The target was a bacterial cytokinin riboside 5'-monophosphate phosphoribohydrolase.

Target sequence: MNICVFLSAADLDERYTEPARAFAELLGKGGHTLVWGGSDKGLMKVVADEVQASGGRLVGISVEFLRQQARAGADEMVITADLSERKAVLLERSDALMVMPGGLGTLDEATEILELRKHRRHDKPVVLLNTAGFYDGLVIQLRRMEQDGFLPVPLDELVFVAEEPDAAMEYLERAVN

Starting minibinder sequence: QTVPESDPSYPLYRKYRAVIAEVEALSARQDALPDENGPEGEALWAEQKPLFRRIRRYRRRLERNAREAAQ

The predicted pose of the binder on its target:
């Protein structure tokens, strides 16, 4: 399957890189395709390197103003005109979505795919990988939205929170099949 | 991604786009409801769910054809 991964391009310590590498290894060994932002740096490079090393395919979705950061040697690299088109193509090209720890760009991508799922614009499974409790605060906020009537559907219909990479992969494989 | 008319996969691409258009039409009807989570909304959602599965199958076939053509 095509698994879209939203993640940071930052250089991070082993607390964040090791669980990301573990998920990338499972993705590659499962014969899956990584769909990602296409950059060849930081955590994005760690994940892309491991997916290829483990026998997976790489489909990068980059944007014109980041073209020079695009990873060489991906199986496919799509260059979009702007960030809005990039997000649309990332979703279109995926069967399932994984959200790893990241910054505001990762959160923007995550909330958009959840909003679109809430509006039934797609039916793709979505996982938050809660490495080192990184998403504990977001989960508290999402549960508050549910409790206070801001979500028209149960939160568990929109997202699965995985504590470990293997639980995340097991969920995605089961939910797509 | 678009598929040009000259591509051997163009007939499959048209079928893929047709199912997407059907989903968009159902989404527009759902958006027009006073309560998209009521019985009418659930009925429209029941029509949409199998179409998303079909869209995925068509996309995978188009991707496989593109990979084979590049080899």
């Amino acid at each position: 399957m095509n698994i879209c991964v939203f993640l940071s391009a930052a250089d991070l310590d082993e607390r964040y890189t090791e669980p990301a590498r573990a998920f990338a290894e499972l993705l590659g060994k499962g014969g899956h395709t990584l769909v990602w932002g296409g950059s060849d740096k930081g955590l994005m490079k760690v994940v892309a390197d491991e997916v290829q090393a483990s026998g997976g395919r790489l489909v990068g979705i980059s944007v014109e103003f980041l073209r020079q950061q695009a990873r060489a040697g991906a199986d496919e690299m799509v260059i979009t005109a702007d960030l809005s088109e990039r997000k649309a193509v990332l979703l279109e090209r995926s069967d399932a979505l994984m959200v790893m720890p990241g910054g505001l760009g990762t959160l923007d991508e995550a909330t958009e795919i959840l909003e679109l799922r809430k509006h039934r614009r797609h039916d793709k499974p979505v996982v938050l990988l809660n490495t080192a409790g990184f998403y504990d605060g977001l989960v508290i906020q999402l549960r508050r939205m549910e409790q206070d009537g801001f979500l028209p559907v149960p939160l568990d219909e929109l997202v699965f929170v995985a504590e470990e990479p293997d639980a995340a992969m097991e969920y995605l494989e089961r939910a797509v099949n | 991604q678009t598929v040009p008319e000259s591509d051997p996969s163009y007939p499959l691409y048209r079928k893929y786009r047709a199912v997407i258009a059907e989903v968009e039409a159902l989404s527009a009807r759902q958006d027009a409801l006073p309560d998209e989570n009521g019985p009418e909304g659930e009925a429209l959602w029941a029509e949409q769910k199998p179409l998303f599965r079909r869209i995925r199958r068509y996309r995978r076939r188009l991707e496989r054809n593109a990979r084979e053509a590049a080899q």

All structures and effects described here were predicted by computation, and binding was never measured.

## Phe52Val

Phe52Val, in the binder's second helix, ranked far lower than the starting design, which served as the first reference. Phe52 had packed against target Arg121, His122 and Asp123, whereas the mutant could not be placed reliably on the target. Valine was probably too short to cover this loop.

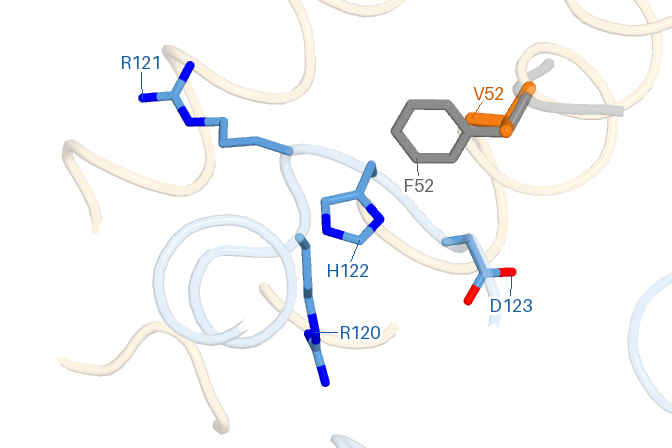
Phe52Val laid onto the reference pose, with the old side chain in gray, the new one in orange and target Arg120 to Asp123 in blue. Throughout, dashed lines are the polar contacts of just the one model drawn; the discussion ignores those that don't recur across predictions.

## Phe52Trp

Phe52Trp was strongly disfavored by the calculation. Although the side chain remained aromatic, no dependable binding mode emerged, suggesting that the larger indole did not fit where the phenyl ring had lain.

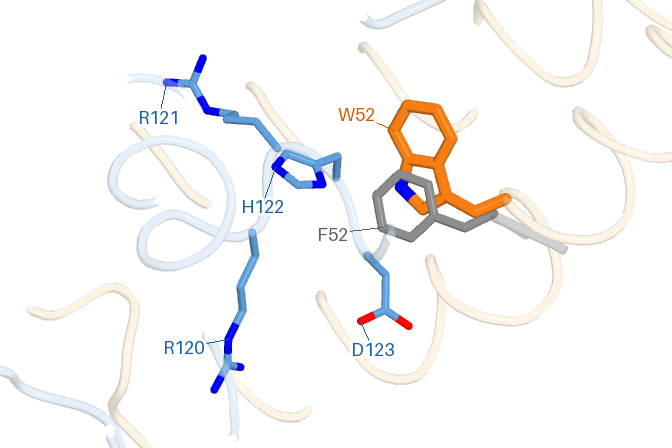
Phe52Trp beside target Arg120, Arg121, His122 and Asp123.

## Arg59Ser

Arg59Ser, in the second helix, gave a large predicted loss. Arg59 had lain against target Arg93, hydrogen-bonded to the backbone of target Ser94 and formed a salt bridge with target Asp95. Serine has neither the reach nor the charge for this role, which may explain why the mutant's placement was uncertain.

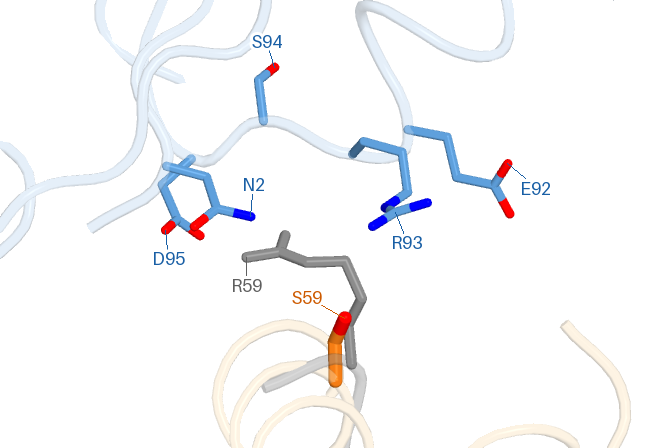
Arg59Ser with target Asn2 and Glu92 to Asp95.

## Asn37Glu/Trp45Asp

Asn37Glu/Trp45Asp was predicted to diminish binding. Asn37, in a binder loop, had only grazed target Arg120, Pro152 and Val153, while Trp45, in the second helix, had rested on target Arg120 and Asp123. The complex became poorly defined. Replacing a ring with a carboxylate near target Asp123 was a plausible cause, but the changes were not tested separately.

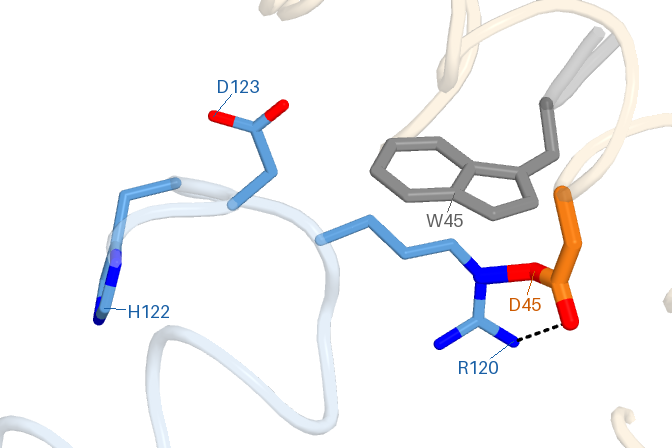
The Trp45Asp change with target Arg120, His122 and Asp123.

## Gly41Arg/Arg59Met

Gly41Arg/Arg59Met ranked far below the reference. Gly41, in the second helix, had made only marginal contact with target Arg120, and the mutant found no convincing position. Methionine is long but cannot reproduce arginine's salt bridge to target Asp95. An added arginine near target Arg120 may also have been repelled.

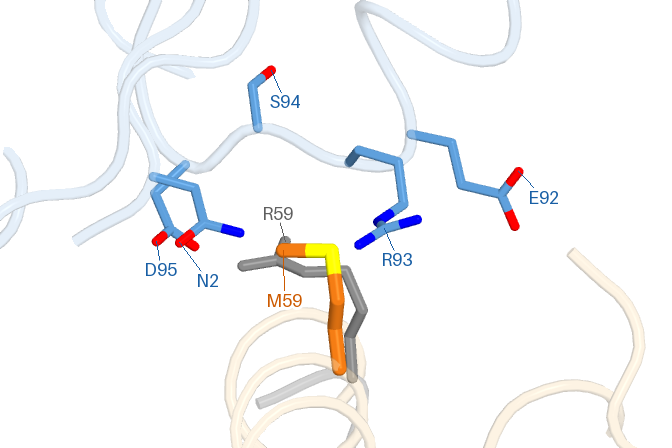
The Arg59Met change with target Asn2 and Glu92 to Asp95.

## Glu63Asp

Glu63Asp was predicted to be strongly deleterious. From the second helix, Glu63 had hydrogen-bonded to target Asn2 and paired with the charge of target Arg93. Aspartate kept the charge yet yielded no reliable complex, implying that these partners required glutamate's extra methylene of reach.

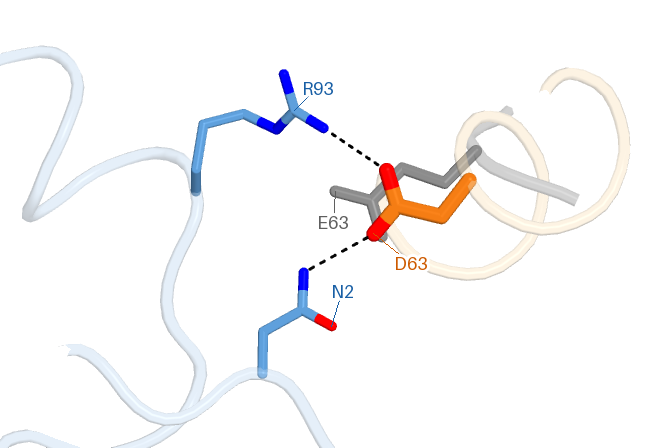
Glu63Asp with target Asn2 and Arg93.

## Trp45Tyr/Gln48Lys

Trp45Tyr/Gln48Lys, both in the second helix, ranked higher and became the reference. Tyr45 kept the packing on target Arg120, though not on Asp123 in this model. Where Gln48 had scarcely reached target Arg120, Lys48 packed against it and hydrogen-bonded to its backbone. Binder Glu36 also gained a hydrogen bond to target His119. A closer fit to this target loop probably helped, but neither change could be credited alone.

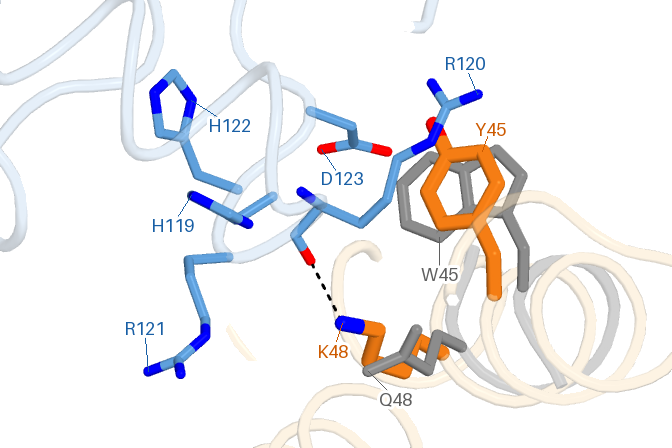
Trp45Tyr/Gln48Lys with target His119 to Asp123.

## Glu42Leu

Glu42Leu, in the second helix, was predicted to be neutral and was not carried forward. The salt bridge from Glu42 to target Arg120 gave way to a glancing leucine contact, so that ion pair appeared to contribute little.

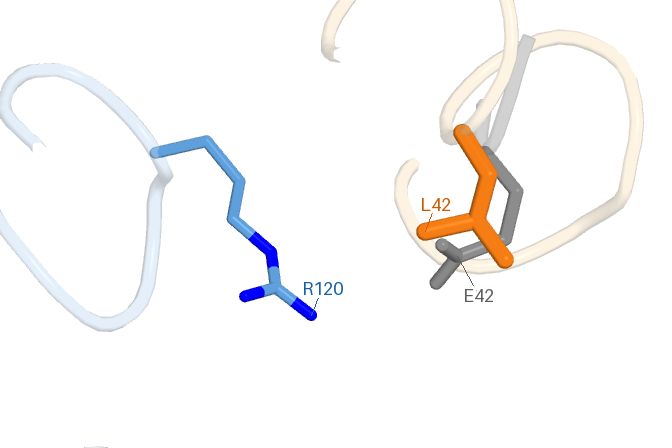
Glu42Leu beside target Arg120.

## Ser27Asn

The calculation favored Ser27Asn, in the first helix, and the change joined the reference. Both serine and asparagine packed on target Arg121. Elsewhere, binder Gln30 gained a hydrogen bond to the backbone of target His119, while binder Lys48 stopped packing on target Arg120. The larger amide may have adjusted the local fit, but the contacts did not clearly explain the gain.

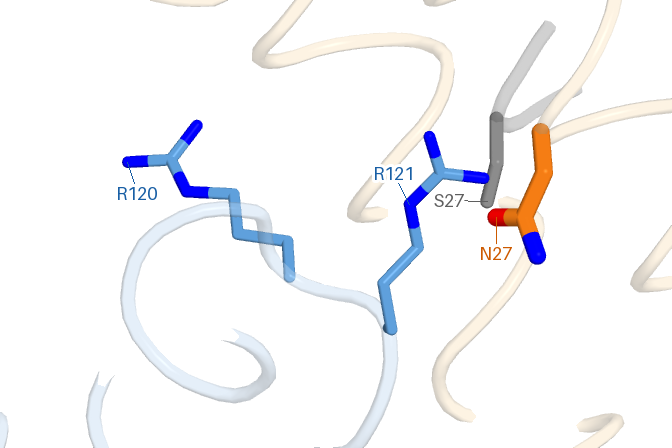
Ser27Asn with target Arg120 and Arg121.

## Glu22Ala

Glu22Ala ranked about level with the reference and was not kept. Neither side chain at this first-helix position made persistent contact with the target, consistent with a site outside the interface.

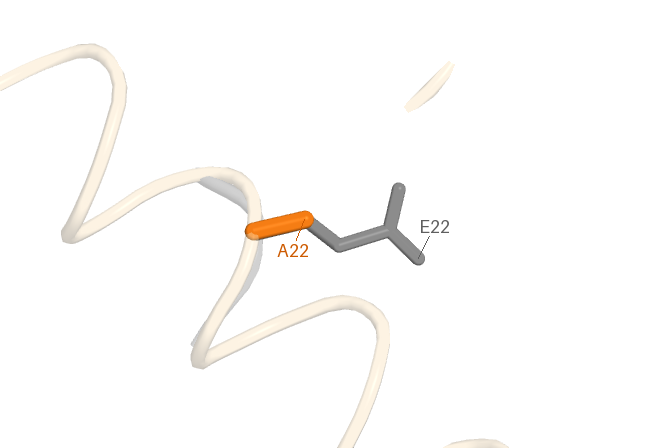
Glu22Ala, with no target residue near enough to be drawn.

## Arg59Asp

Arg59Asp was predicted to diminish binding sharply. Arginine's contacts with target Arg93, Ser94 and Asp95 disappeared, and aspartate merely brushed target Glu92. A new salt bridge between binder Arg56 and target Asp123 did not compensate. As with serine, lost reach and positive charge were the likely cause, perhaps compounded here by repulsion from the target's acidic residues.

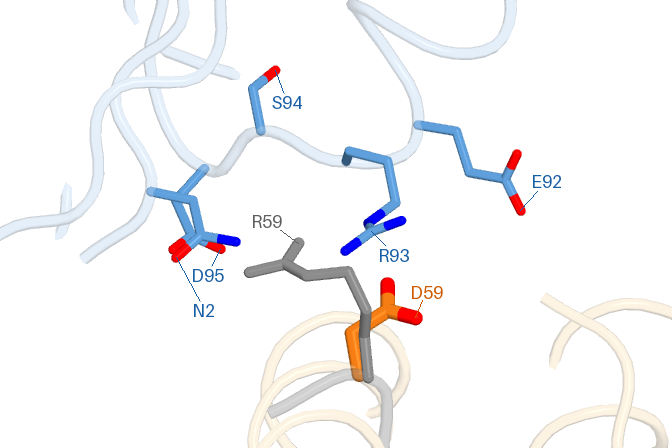
Arg59Asp with target Asn2 and Glu92 to Asp95.

## Tyr45Asn

Tyr45Asn produced a predicted loss. In the current reference, Tyr45 lay against target Arg120 and Asp123, but asparagine retained only Arg120. Binder Gln30 and Glu36 lost contacts with target His119, and binder Glu42 lost its salt bridge to target Arg120, although binder Lys48 regained packing there. An aromatic ring seemed to support the surrounding interface better than a small amide.

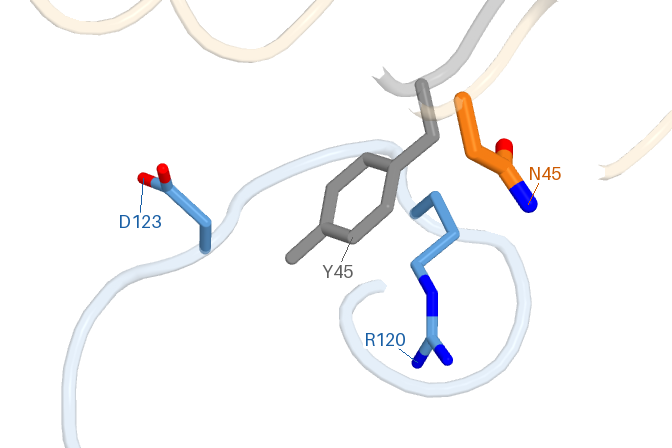
Tyr45Asn with target Arg120 and Asp123.

## Glu63Gln

Glu63Gln was disfavored by the calculation. Glutamine preserved the hydrogen bond to target Asn2 but not the salt bridge to target Arg93, and binder Tyr16 lost its hydrogen bond to target Glu92. Together with Glu63Asp, this suggested that both charge and length mattered.

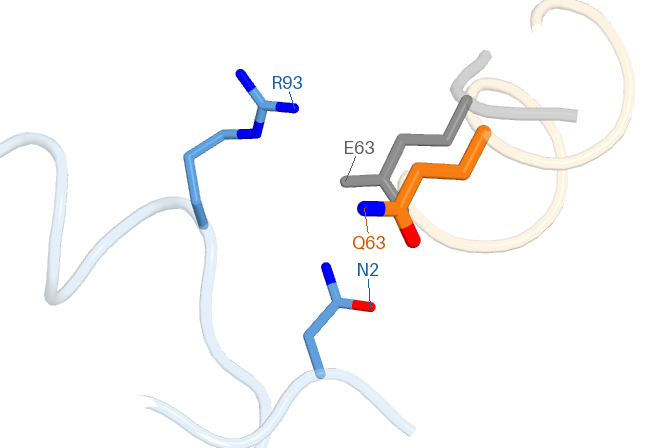
Glu63Gln with target Asn2 and Arg93.

## Asp31Gly

Asp31Gly, in the first helix, ranked lower. The salt bridge to target Arg121 vanished, and glycine made no lasting contact in its place. Binder Gln30 exchanged its hydrogen bond to the target His119 backbone for packing on target Arg120, and binder Glu36 no longer packed on His119. Both the missing charge and glycine's tendency to loosen helices could have contributed.

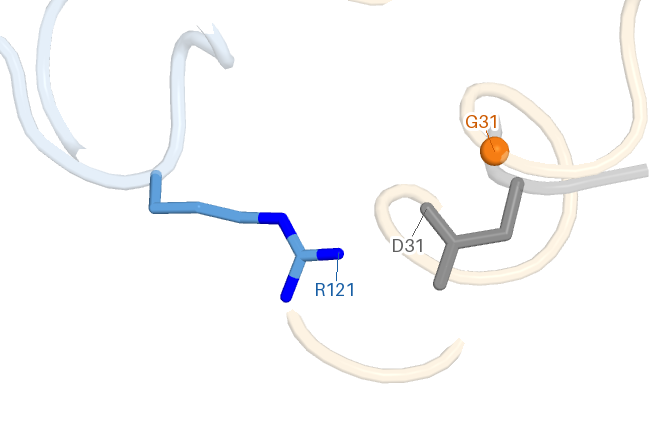
Asp31Gly beside target Arg121.

## Gln1Leu

Gln1Leu, at the binder's N-terminus, was predicted to boost binding and was adopted into the reference. Gln1 had only skimmed target Arg93, whereas Leu1 packed against it and hydrogen-bonded through its own backbone to target Glu92. Leucine probably suited the aliphatic part of the arginine side chain, helping to settle the terminus.

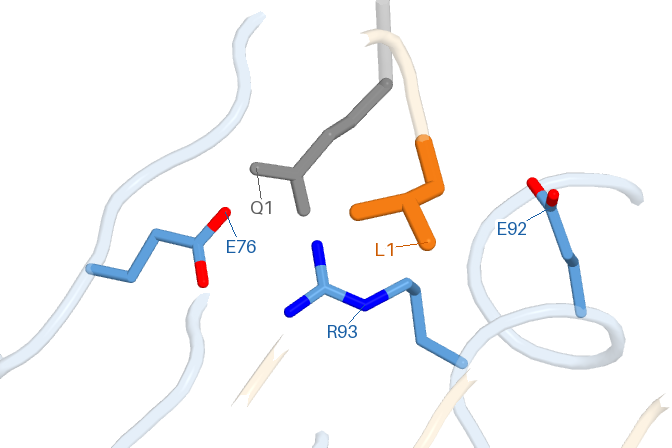
Gln1Leu with target Glu76, Glu92 and Arg93.

## Glu42Gln

Glu42Gln left the ranking essentially unchanged, and the reference stood. Gln42 lost the salt bridge to target Arg120 and formed no stable replacement, while binder Lys48 gained packing on that arginine. As with leucine, the charge at this position appeared dispensable.

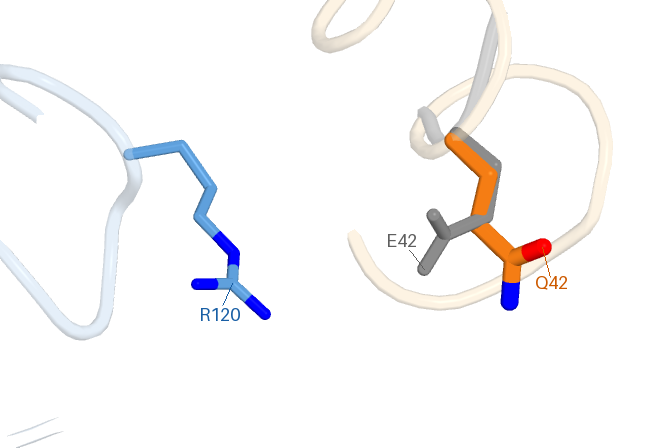
Glu42Gln beside target Arg120.

## Gln30Val

Gln30Val, in the first helix, was predicted to be neutral and was not retained. Valine gave up the hydrogen bond to the backbone of target His119 and had no consistent target contact. That bond was therefore unlikely to be the main reason Ser27Asn had been favored.

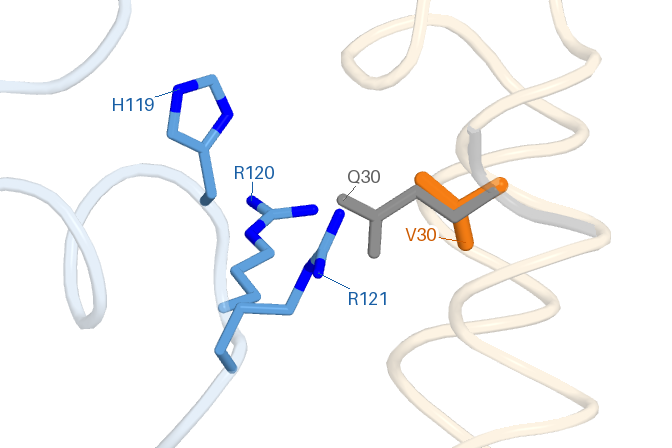
Gln30Val with target His119, Arg120 and Arg121.

## Final design and target preferences

The best design carried Gln1Leu/Ser27Asn/Trp45Tyr/Gln48Lys. It ranked far higher than the start, and its interface was predicted with confidence.

Final sequence: LTVPESDPSYPLYRKYRAVIAEVEALNARQDALPDENGPEGEALYAEKKPLFRRIRRYRRRLERNAREAAQ

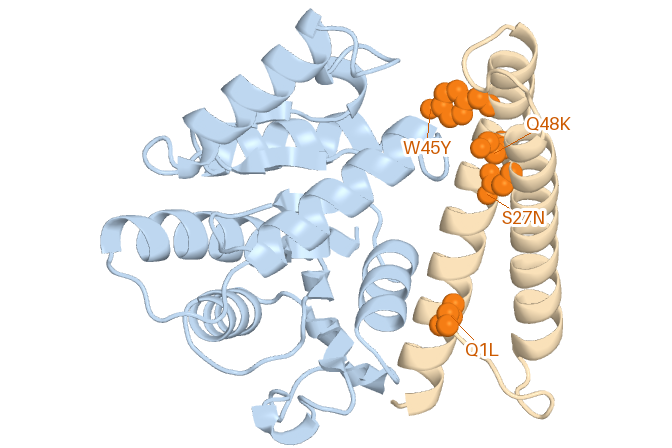
The final complex, with the target in pale blue, the binder in pale orange and the side chains that differ from the start as orange spheres.

The predictions favored a binder that engaged two target patches. At target Glu92 to Asp95 and nearby Asn2, they called for long, charged binder side chains: arginine at 59 to reach target Ser94 and Asp95, and glutamate at 63 to reach target Asn2 and Arg93. Leucine at binder position 1 added packing on target Arg93.

Along target His119 to Asp123, the preferred binder residues were phenylalanine at 52, an aromatic ring at 45 and aspartate at 31 opposite target Arg121. Tyrosine at 45 with lysine at 48 was favored as a pair, and asparagine outranked serine at 27.

The calculations argued against valine or tryptophan at binder position 52, a short or acidic residue at 59, shortening or neutralizing 63, a small polar residue at 45 and glycine at 31. Binder positions 22, 30 and 42 tolerated the changes tried, even though the latter two gave up polar bonds to the target, so a modelled contact did not always matter to predicted binding.